# A nanobody against a DUF3850 domain-containing protein from Runella

The surface covered by the starting nanobody combined a largely hydrophobic helical face, a neighbouring strand region and adjoining loops of the target, a DUF3850 domain-containing protein from Runella. All structures and outcomes described here were computed by structure prediction, and none was tested experimentally.

Target sequence: MTHILKTEPLYFWAIWNRNKLFEARKDDRNFQVGDTLHLVEYSSVLQSYSKFYITAEISFKLEGERFGIKKGFCILSLKNLQNHEHTEREVSAIPQNRGIETL

Starting nanobody: EVQLVESGGGLVQAGGSLRLSCAASGFTLSNSVTYWYRQAPGKEREWVAAITPGGSTNYADSVKGRFTISRDNSKNTVYLQMNSLKPEDTAVYYCNVHTLVGGGRLAAYWGQGTQVTVSS

This is the structural model for those sequences.
């Protein structure tokens, strides 16, 4: 399964640099280990996309209600990260303005 | 008060160099992602370069090898060193910053722009 996720610039570039190898997300898509993530750079303040995205595989899922993580949220560990530029076609498949929150 | 001010633009001959500055007050660029964008007359705004809190940089293909983005944390300023300038580099250059402010809230700012004109 492939999930397209809006990622705020600060967190996006932290993943781009490999300083951040996880995502904290509301588990509203039933994320599973082995699924692919397309992390697209999106600023919610400016309501705009950039040309950048990252592909990754979920390697581990920590479900909420532990370690201060809210019920209904999860932490997803990432592996096989690849950085990409220019993916307008893939970005156009994202559902209209659902609002994805991240830590 | 938050401010983001570009400077260093001007008129230069093709093949010349300029250094643009983007100085911030009211927040810290070392904890921000800073971009340079440019917009030529009649064209859409175009991404040019980015620098991250960790100092990693990225460039548009059209400027790679000619432009260098950098940050001086002691002056809270990001620079764009532009070498081997071409007439097609003529544009208003903007810095754009994404950061966290008090309470962990997301914020983003644009500067007012600085004009770069490259004559042939």
């Amino acid at each position: 399964m492939t999930h397209i996720l809006k990622t705020e610039p600060l967190y996006f570039w932290a993943i781009w640099n490999r300083n951040k190898l996880f995502e904290a997300r509301k588990d509203d898509r039933n994320f599973q280990v082995g699924d692919t993530l397309h992390l697209v750079e999106y600023s919610s303040v400016l309501q705009s996309y950039s040309k950048f995205y990252i592909t990754a595989e979920i390697s581990f899922k920590l479900e909420g209600e532990r370690f201060g993580i809210k019920k209904g949220f999860c932490i997803l560990s990432l592996k096989n990260l690849q950085n990409h530029e220019h993916t307008e076609r893939e970005v156009s498949a994202i559902p209209q303005n659902r609002g994805i929150e991240t830590l | 008060e938050v401010q983001l001010v570009e400077s260093g633009g001007g008129l230069v001959q093709a093949g010349g160099s300029l250094r643009l500055s983007c100085a911030a007050s009211g927040f810290t660029l070392s904890n921000s992602v800073t971009y340079w964008y440019r917009q030529a007359p009649g064209k859409e705004r175009e991404w040019v370069a980015a620098i991250t809190p960790g100092g990693s940089t990225n460039y548009a293909d059209s400027v790679k090898g000619r432009f260098t983005i950098s940050r001086d944390n002691s002056k809270n300023t990001v620079y764009l060193q532009m070498n081997s300038l071409k007439p097609e580099d003529t544009a208003v250059y903007y810095c754009n910053v994404h950061t966290l402010v008090g309470g962990g809230r997301l914020a983003a700012y644009w500067g007012q722009g600085t004009q770069v004109t490259v004559s042939s």

CDR1 and CDR2 gathered around the target's helical Trp13, with Leu10 and Asn17 on either side and Glu41 on a nearby strand. CDR3 covered the target's Glu8, Pro9, Leu10, Val45 and Leu46, while the framework reached Phe52 and Leu46. Residues are numbered sequentially along each chain, without an antibody numbering scheme. Each round mutated the best design so far, called the reference, and was compared with it.

## Round 1: T99V

The CDR3 mutation T99V gave a poorer predicted binder. The nanobody's Thr99 had only grazed the target's Leu10, yet the variant could not be placed with confidence. Valine resembles threonine in shape but lacks its hydroxyl, which may have supported the loop; the contacts alone did not explain the loss. The starting design remained the reference.

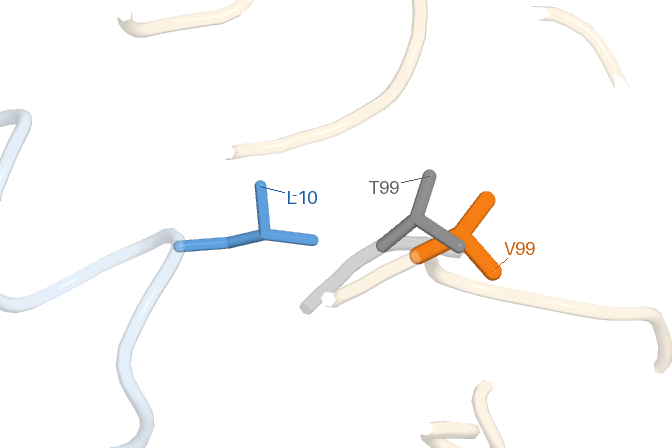
T99V near the target's Leu10, with the old side chain in gray, the new one in orange and target residues in blue. The close-ups each come from a single predicted structure, whose polar contacts are dashed; the text counts only contacts that most of the models share.

## Round 2: S56N and H98T

With S56N in CDR2 and H98T in CDR3, predicted binding was weaker. The binder's Ser56 had rested against the target's Asn17, and His98 against Pro9 and Leu46. No reliable pose emerged for the variant. Threonine may have been too short to replace the histidine ring, although either mutation could have been responsible. Neither was kept.

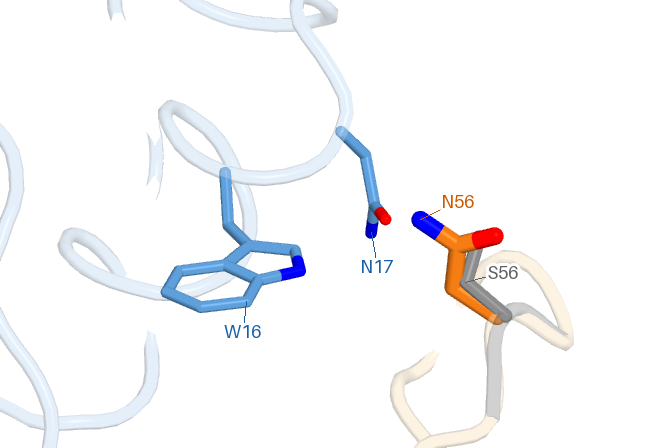
S56N beside the target's Trp16 and Asn17, with the variant laid onto the earlier pose.

## Round 3: L100I

L100I, in CDR3, scored about level with the reference. Both side chains lay against the target's Leu10, suggesting that this hydrophobic contact tolerated either branching pattern. The reference kept its leucine.

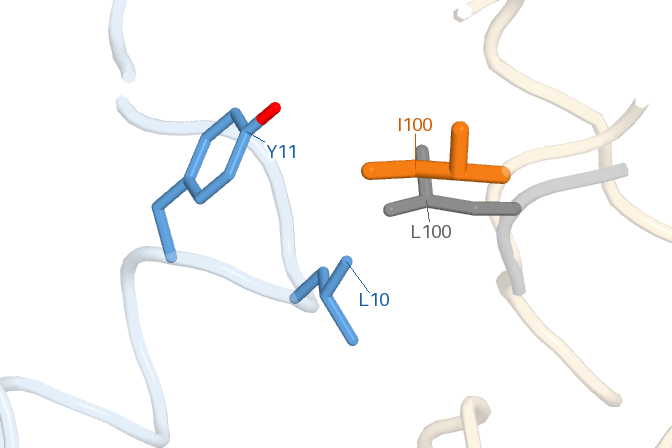
L100I with the target's Leu10 and Tyr11.

## Round 4: H98L and A108Y

The CDR3 pair H98L and A108Y was predicted to bind far worse and was discarded. The binder's His98 had contacted the target's Pro9 and Leu46, and Ala108 had fitted against Val45 and Leu46. The variant's placement was uncertain. Removing a polar ring while enlarging its small neighbour may have disrupted the fit around the target's Leu46.

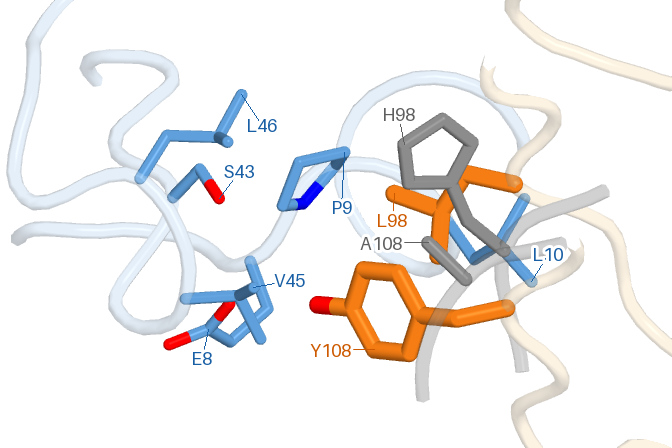
H98L and A108Y among the target's Glu8, Pro9, Leu10, Ser43, Val45 and Leu46.

## Round 5: Y35R and L106F

Combining Y35R in CDR1 with L106F in CDR3 produced a better predicted binder, which became the reference. The binder's Tyr35 had packed against the target's Trp13 and hydrogen-bonded to it and to Glu41; arginine instead formed a salt bridge with Glu41. Leu106 had touched the target's Glu8, whereas phenylalanine also reached Leu10 and Tyr11.

The pose shifted, and the binder's His98 gained packing and a hydrogen bond with the target's Ser43. Charge pairing and broader aromatic contact were both plausible contributors, but their effects could not be separated.

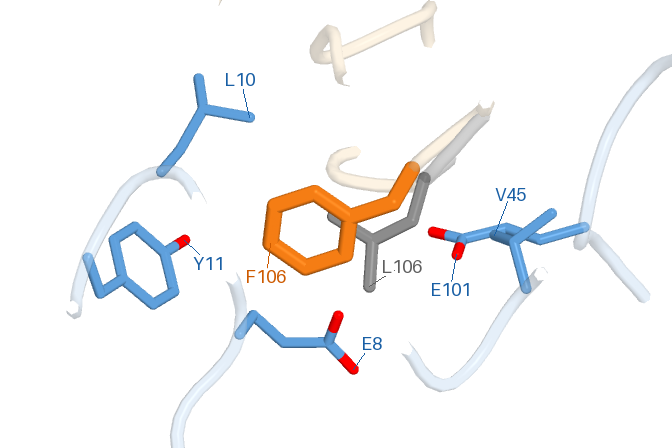
L106F near the target's Glu8, Leu10 and Tyr11, with the old binder laid onto the new pose.

## Round 6: S32A

S32A, in CDR1, came out ahead in the prediction and was carried forward. Serine had made no consistent target contact, and alanine only brushed the target's Leu10. As the pose shifted, however, the binder's Val33 gained contact with the target's Pro9 and Thr52 with Trp13, while Phe106 lost Leu10. The benefit was probably indirect, through the seating of the loops on the helical face.

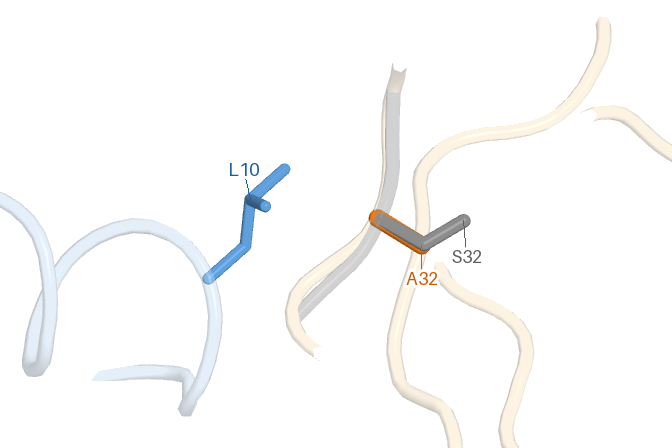
S32A beside the target's Leu10, with the old binder laid onto the new pose.

## Round 7: N58K

Predicted binding was much weaker with N58K in CDR2. In the reference, the binder's Asn58 lay against the target's Trp13 and hydrogen-bonded to Asn17. The lysine variant had no dependable pose and was dropped. A long, charged side chain probably could not reproduce the close fit of the compact amide.

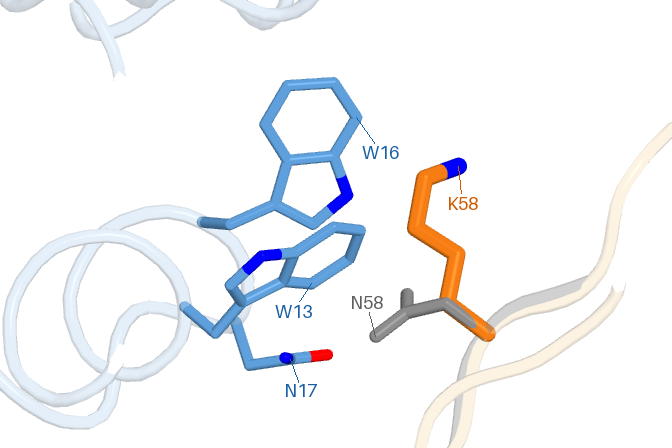
N58K near the target's Trp13, Trp16 and Asn17, with the variant laid onto the earlier pose.

## Round 8: Y109R

The CDR3 mutation Y109R left predicted binding essentially unchanged. Neither residue touched the target consistently, which may explain why so different a side chain was tolerated. The binder's Leu100 lost its contact with the target's Leu10 at no evident cost. The reference stood.

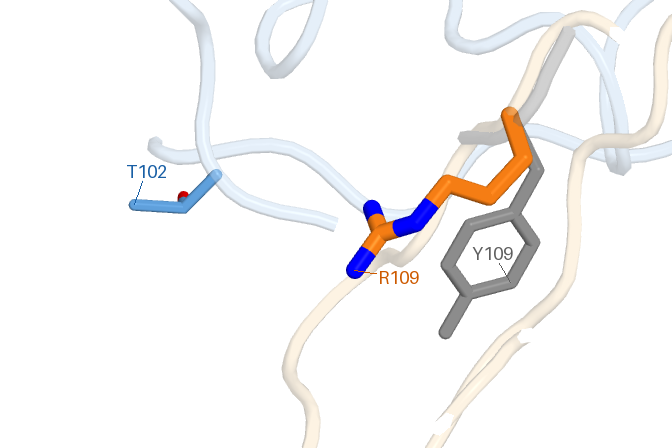
Y109R and the target's Thr102.

## Round 9: N31Y and V33A

Together, the CDR1 mutations N31Y and V33A scored far below the reference and were not retained. The binder's Asn31 had skimmed the target's Leu10, while Val33 had packed against Pro9, Leu10 and Trp13.

The variant bound in a different modelled pose. Its Tyr31 lay against the target's Ser50, Lys51, Val91 and Ile94 and made a backbone hydrogen bond with Tyr49; Ala33 made one with the target's Gln47. Trimming the valine may have loosened the original site, or the tyrosine may have favored the other. The new contacts evidently did not compensate.

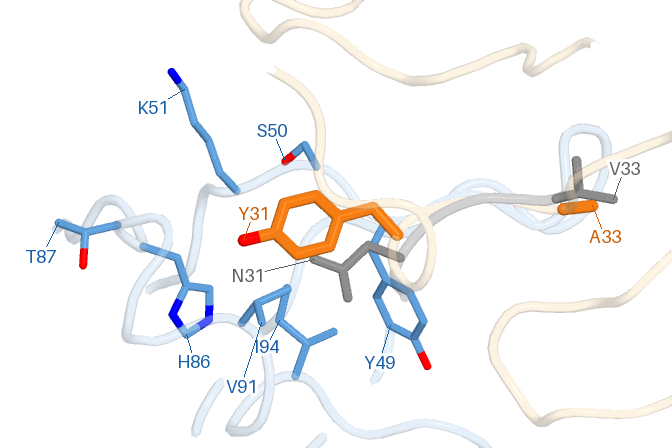
N31Y and V33A with the target's Tyr49, Ser50, Lys51, Val91 and Ile94, the old binder laid onto the new pose.

## Round 10: T52S and Y109H

T52S in CDR2, paired with Y109H in CDR3, made a much poorer predicted binder with no well-defined pose. The binder's Thr52 had leaned on the target's Trp13, whereas Tyr109 had no lasting contact. Since position 109 had tolerated arginine, the missing threonine methyl was the likelier cause, though it was not tested alone. Both mutations were set aside.

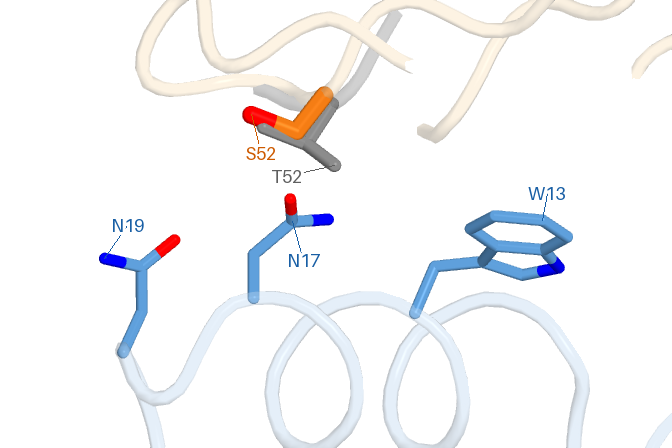
T52S near the target's Trp13, Asn17 and Asn19, with the variant laid onto the earlier pose.

## Round 11: N58T

The CDR2 variant N58T was predicted to bind worse, so asparagine stayed. Threonine preserved the packing on the target's Trp13 and added Trp16, but lost the hydrogen bond to Asn17. As with lysine, the result suggested that the amide's particular reach and polarity suited this site.

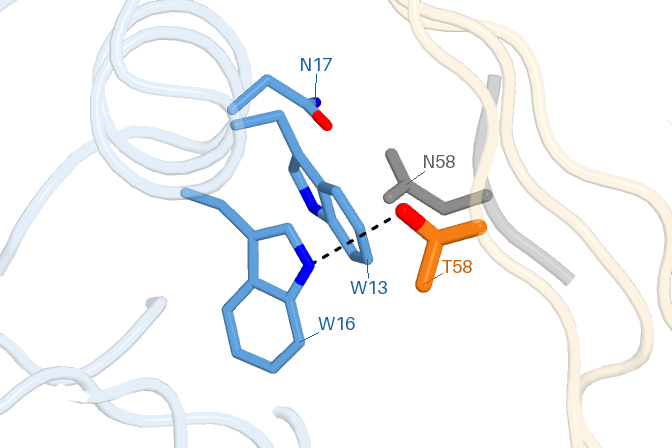
N58T against the target's Trp13, Trp16 and Asn17.

## Round 12: N58V and A107R

N58V in CDR2 and A107R in CDR3 came out far behind in the prediction, leaving the reference unchanged. No trustworthy pose was obtained. Valine's side chain could not supply the hydrogen bond from the binder's Asn58 to the target's Asn17, consistent with the earlier losses there. Arginine may have added to the penalty by bringing bulk and charge where Ala107 had lightly touched the target's Val45.

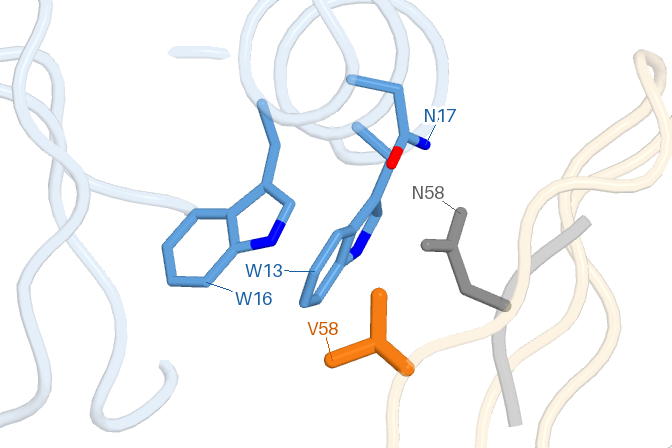
N58V with the target's Trp13, Trp16 and Asn17.

## Round 13: R35K and T52F

With R35K in CDR1 and T52F in CDR2, the design scored well below the reference and was discarded. The binder's Arg35 and Thr52 had both contacted the target's Trp13, and Arg35 had paired with Glu41. The variant could not be confidently positioned. Lysine kept the charge but lacked arginine's flat, hydrogen-bonding head, while phenylalanine may have crowded the helix. Either could have caused the large drop.

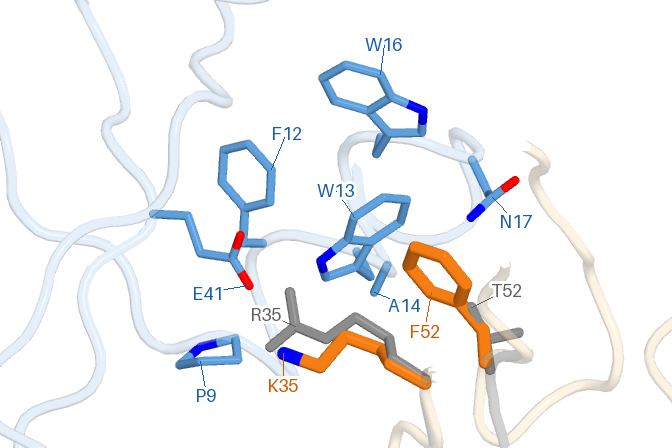
R35K and T52F around the target's Trp13, Asn17 and Glu41, with the variant laid onto the earlier pose.

## Round 14: P53S and T57S

Predicted binding was weaker after P53S and T57S in CDR2, and neither was kept. The binder's Pro53 had packed against the target's Leu10, which serine scarcely reached. Position 57 stayed in marginal contact with the target's Asn17. Although the binder's Phe106 regained Leu10, losing proline's nonpolar ring and backbone restraint may have mattered more.

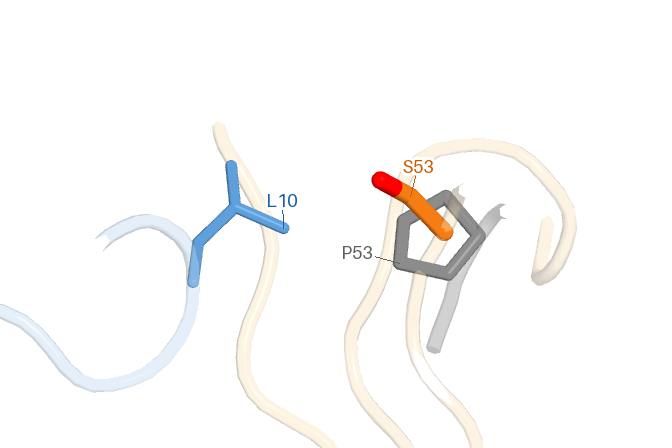
P53S beside the target's Leu10.

## Round 15: A50L and G54A

The CDR2 mutations A50L and G54A gave a far better predicted binder, which became the reference. The binder's Ala50 had touched the target's Trp13; leucine spanned both Trp13 and Phe52. Gly54 had made no steady contact, whereas alanine rested on the target's Asn17.

Elsewhere, the binder's Arg35 reached the target's Leu103, framework Arg45 formed a salt bridge with Glu101, and framework Trp47 met Lys51. The binder's Val33 lost the target's Pro9, and Arg35 and Trp47 lost Trp13. Leucine plausibly filled space between the target's aromatic rings, and alanine may have steadied the turn, but neither was tested separately.

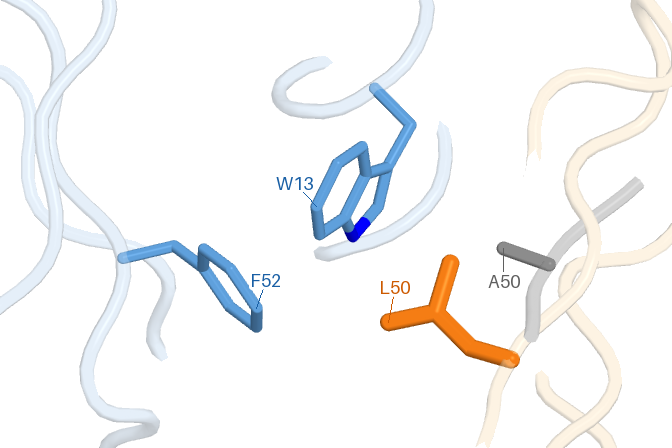
A50L with the target's Trp13 and Phe52.

## Round 16: T52S and A108Y

T52S in CDR2 with A108Y in CDR3 was predicted to bind much worse and was not adopted. Serine retained threonine's packing on the target's Trp13 and its hydrogen bond to Asn17. Tyrosine kept alanine's contacts with the target's Val45 and Leu46, packed on Ser43, and hydrogen-bonded to Glu8 and Ser43.

The pose shifted, bringing the binder's His98 against the target's Glu8 and Leu10, with a hydrogen bond to the Leu10 backbone. Meanwhile, the binder's Arg35 and Tyr37 lost the target's Leu103, and the salt bridge from Arg45 to the target's Glu101 disappeared. The bulky tyrosine may have tilted the nanobody away from the target's C-terminal tail, although serine's role remained unresolved.

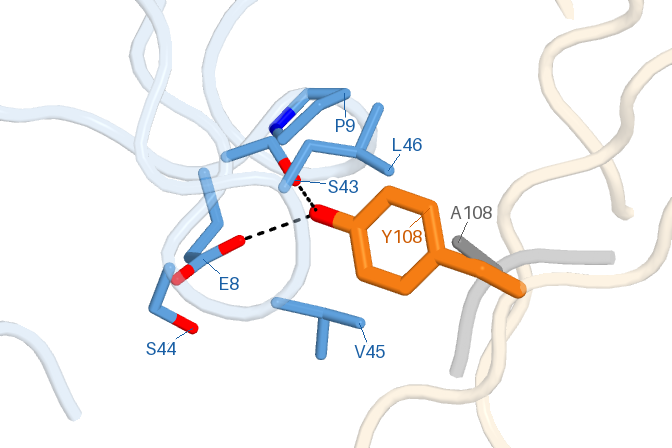
A108Y among the target's Glu8, Ser43, Val45 and Leu46.

## The final design

The best design was that of round 15, carrying S32A, Y35R, A50L, G54A and L106F. It was a far better predicted binder than the starting nanobody, and its interface was modelled with confidence.

Final nanobody: EVQLVESGGGLVQAGGSLRLSCAASGFTLSNAVTRWYRQAPGKEREWVALITPAGSTNYADSVKGRFTISRDNSKNTVYLQMNSLKPEDTAVYYCNVHTLVGGGRFAAYWGQGTQVTVSS

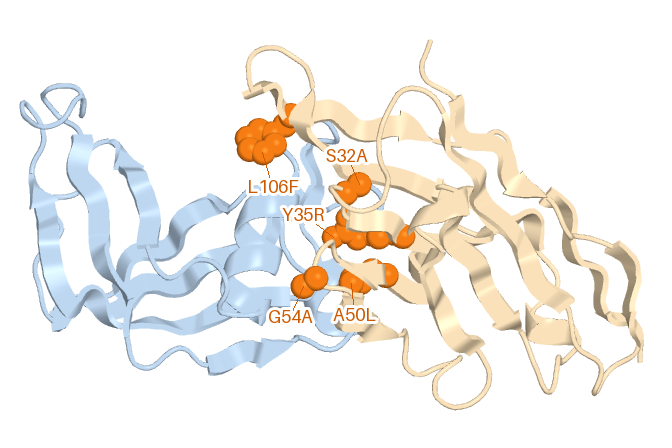
The final complex, with the target in pale blue, the binder in pale orange and side chains that differ from the start as orange spheres.

## What the target wanted from a binder

The predictions favored close packing around the target's Trp13, supplied by the binder's Val33, Leu50, Thr52 and Asn58, with Leu50 and Asn58 also reaching Phe52. Beside the target's Asn17, they favored small residues: Thr52 and Ser56 for hydrogen bonds, and Ala54 for packing. Alanine was also preferred to serine at binder position 32, near the target's Leu10.

Charge pairing featured in the favored designs, with the binder's Arg35 meeting the target's Glu41 and Arg45 meeting Glu101. The binder's Arg35, Tyr37 and Trp47 also covered the target's Leu103. In CDR3, the favored arrangement placed a polar His98 at the target's Ser43, leucine or isoleucine at position 100 against Leu10, an aromatic Phe106 against Glu8 and Tyr11, and a small Ala108 against Val45 and Leu46.

The clearest changes to avoid, each predicted to weaken binding on its own, were lysine or threonine at binder position 58 and valine at 99. Replacing the binder's Val33, Thr52, Pro53 or His98, or enlarging Ala108, was also disfavored, though only in paired mutations. Overall, the predictions favored modest additions that improved the fit on the helical face while preserving contact with the target's tail.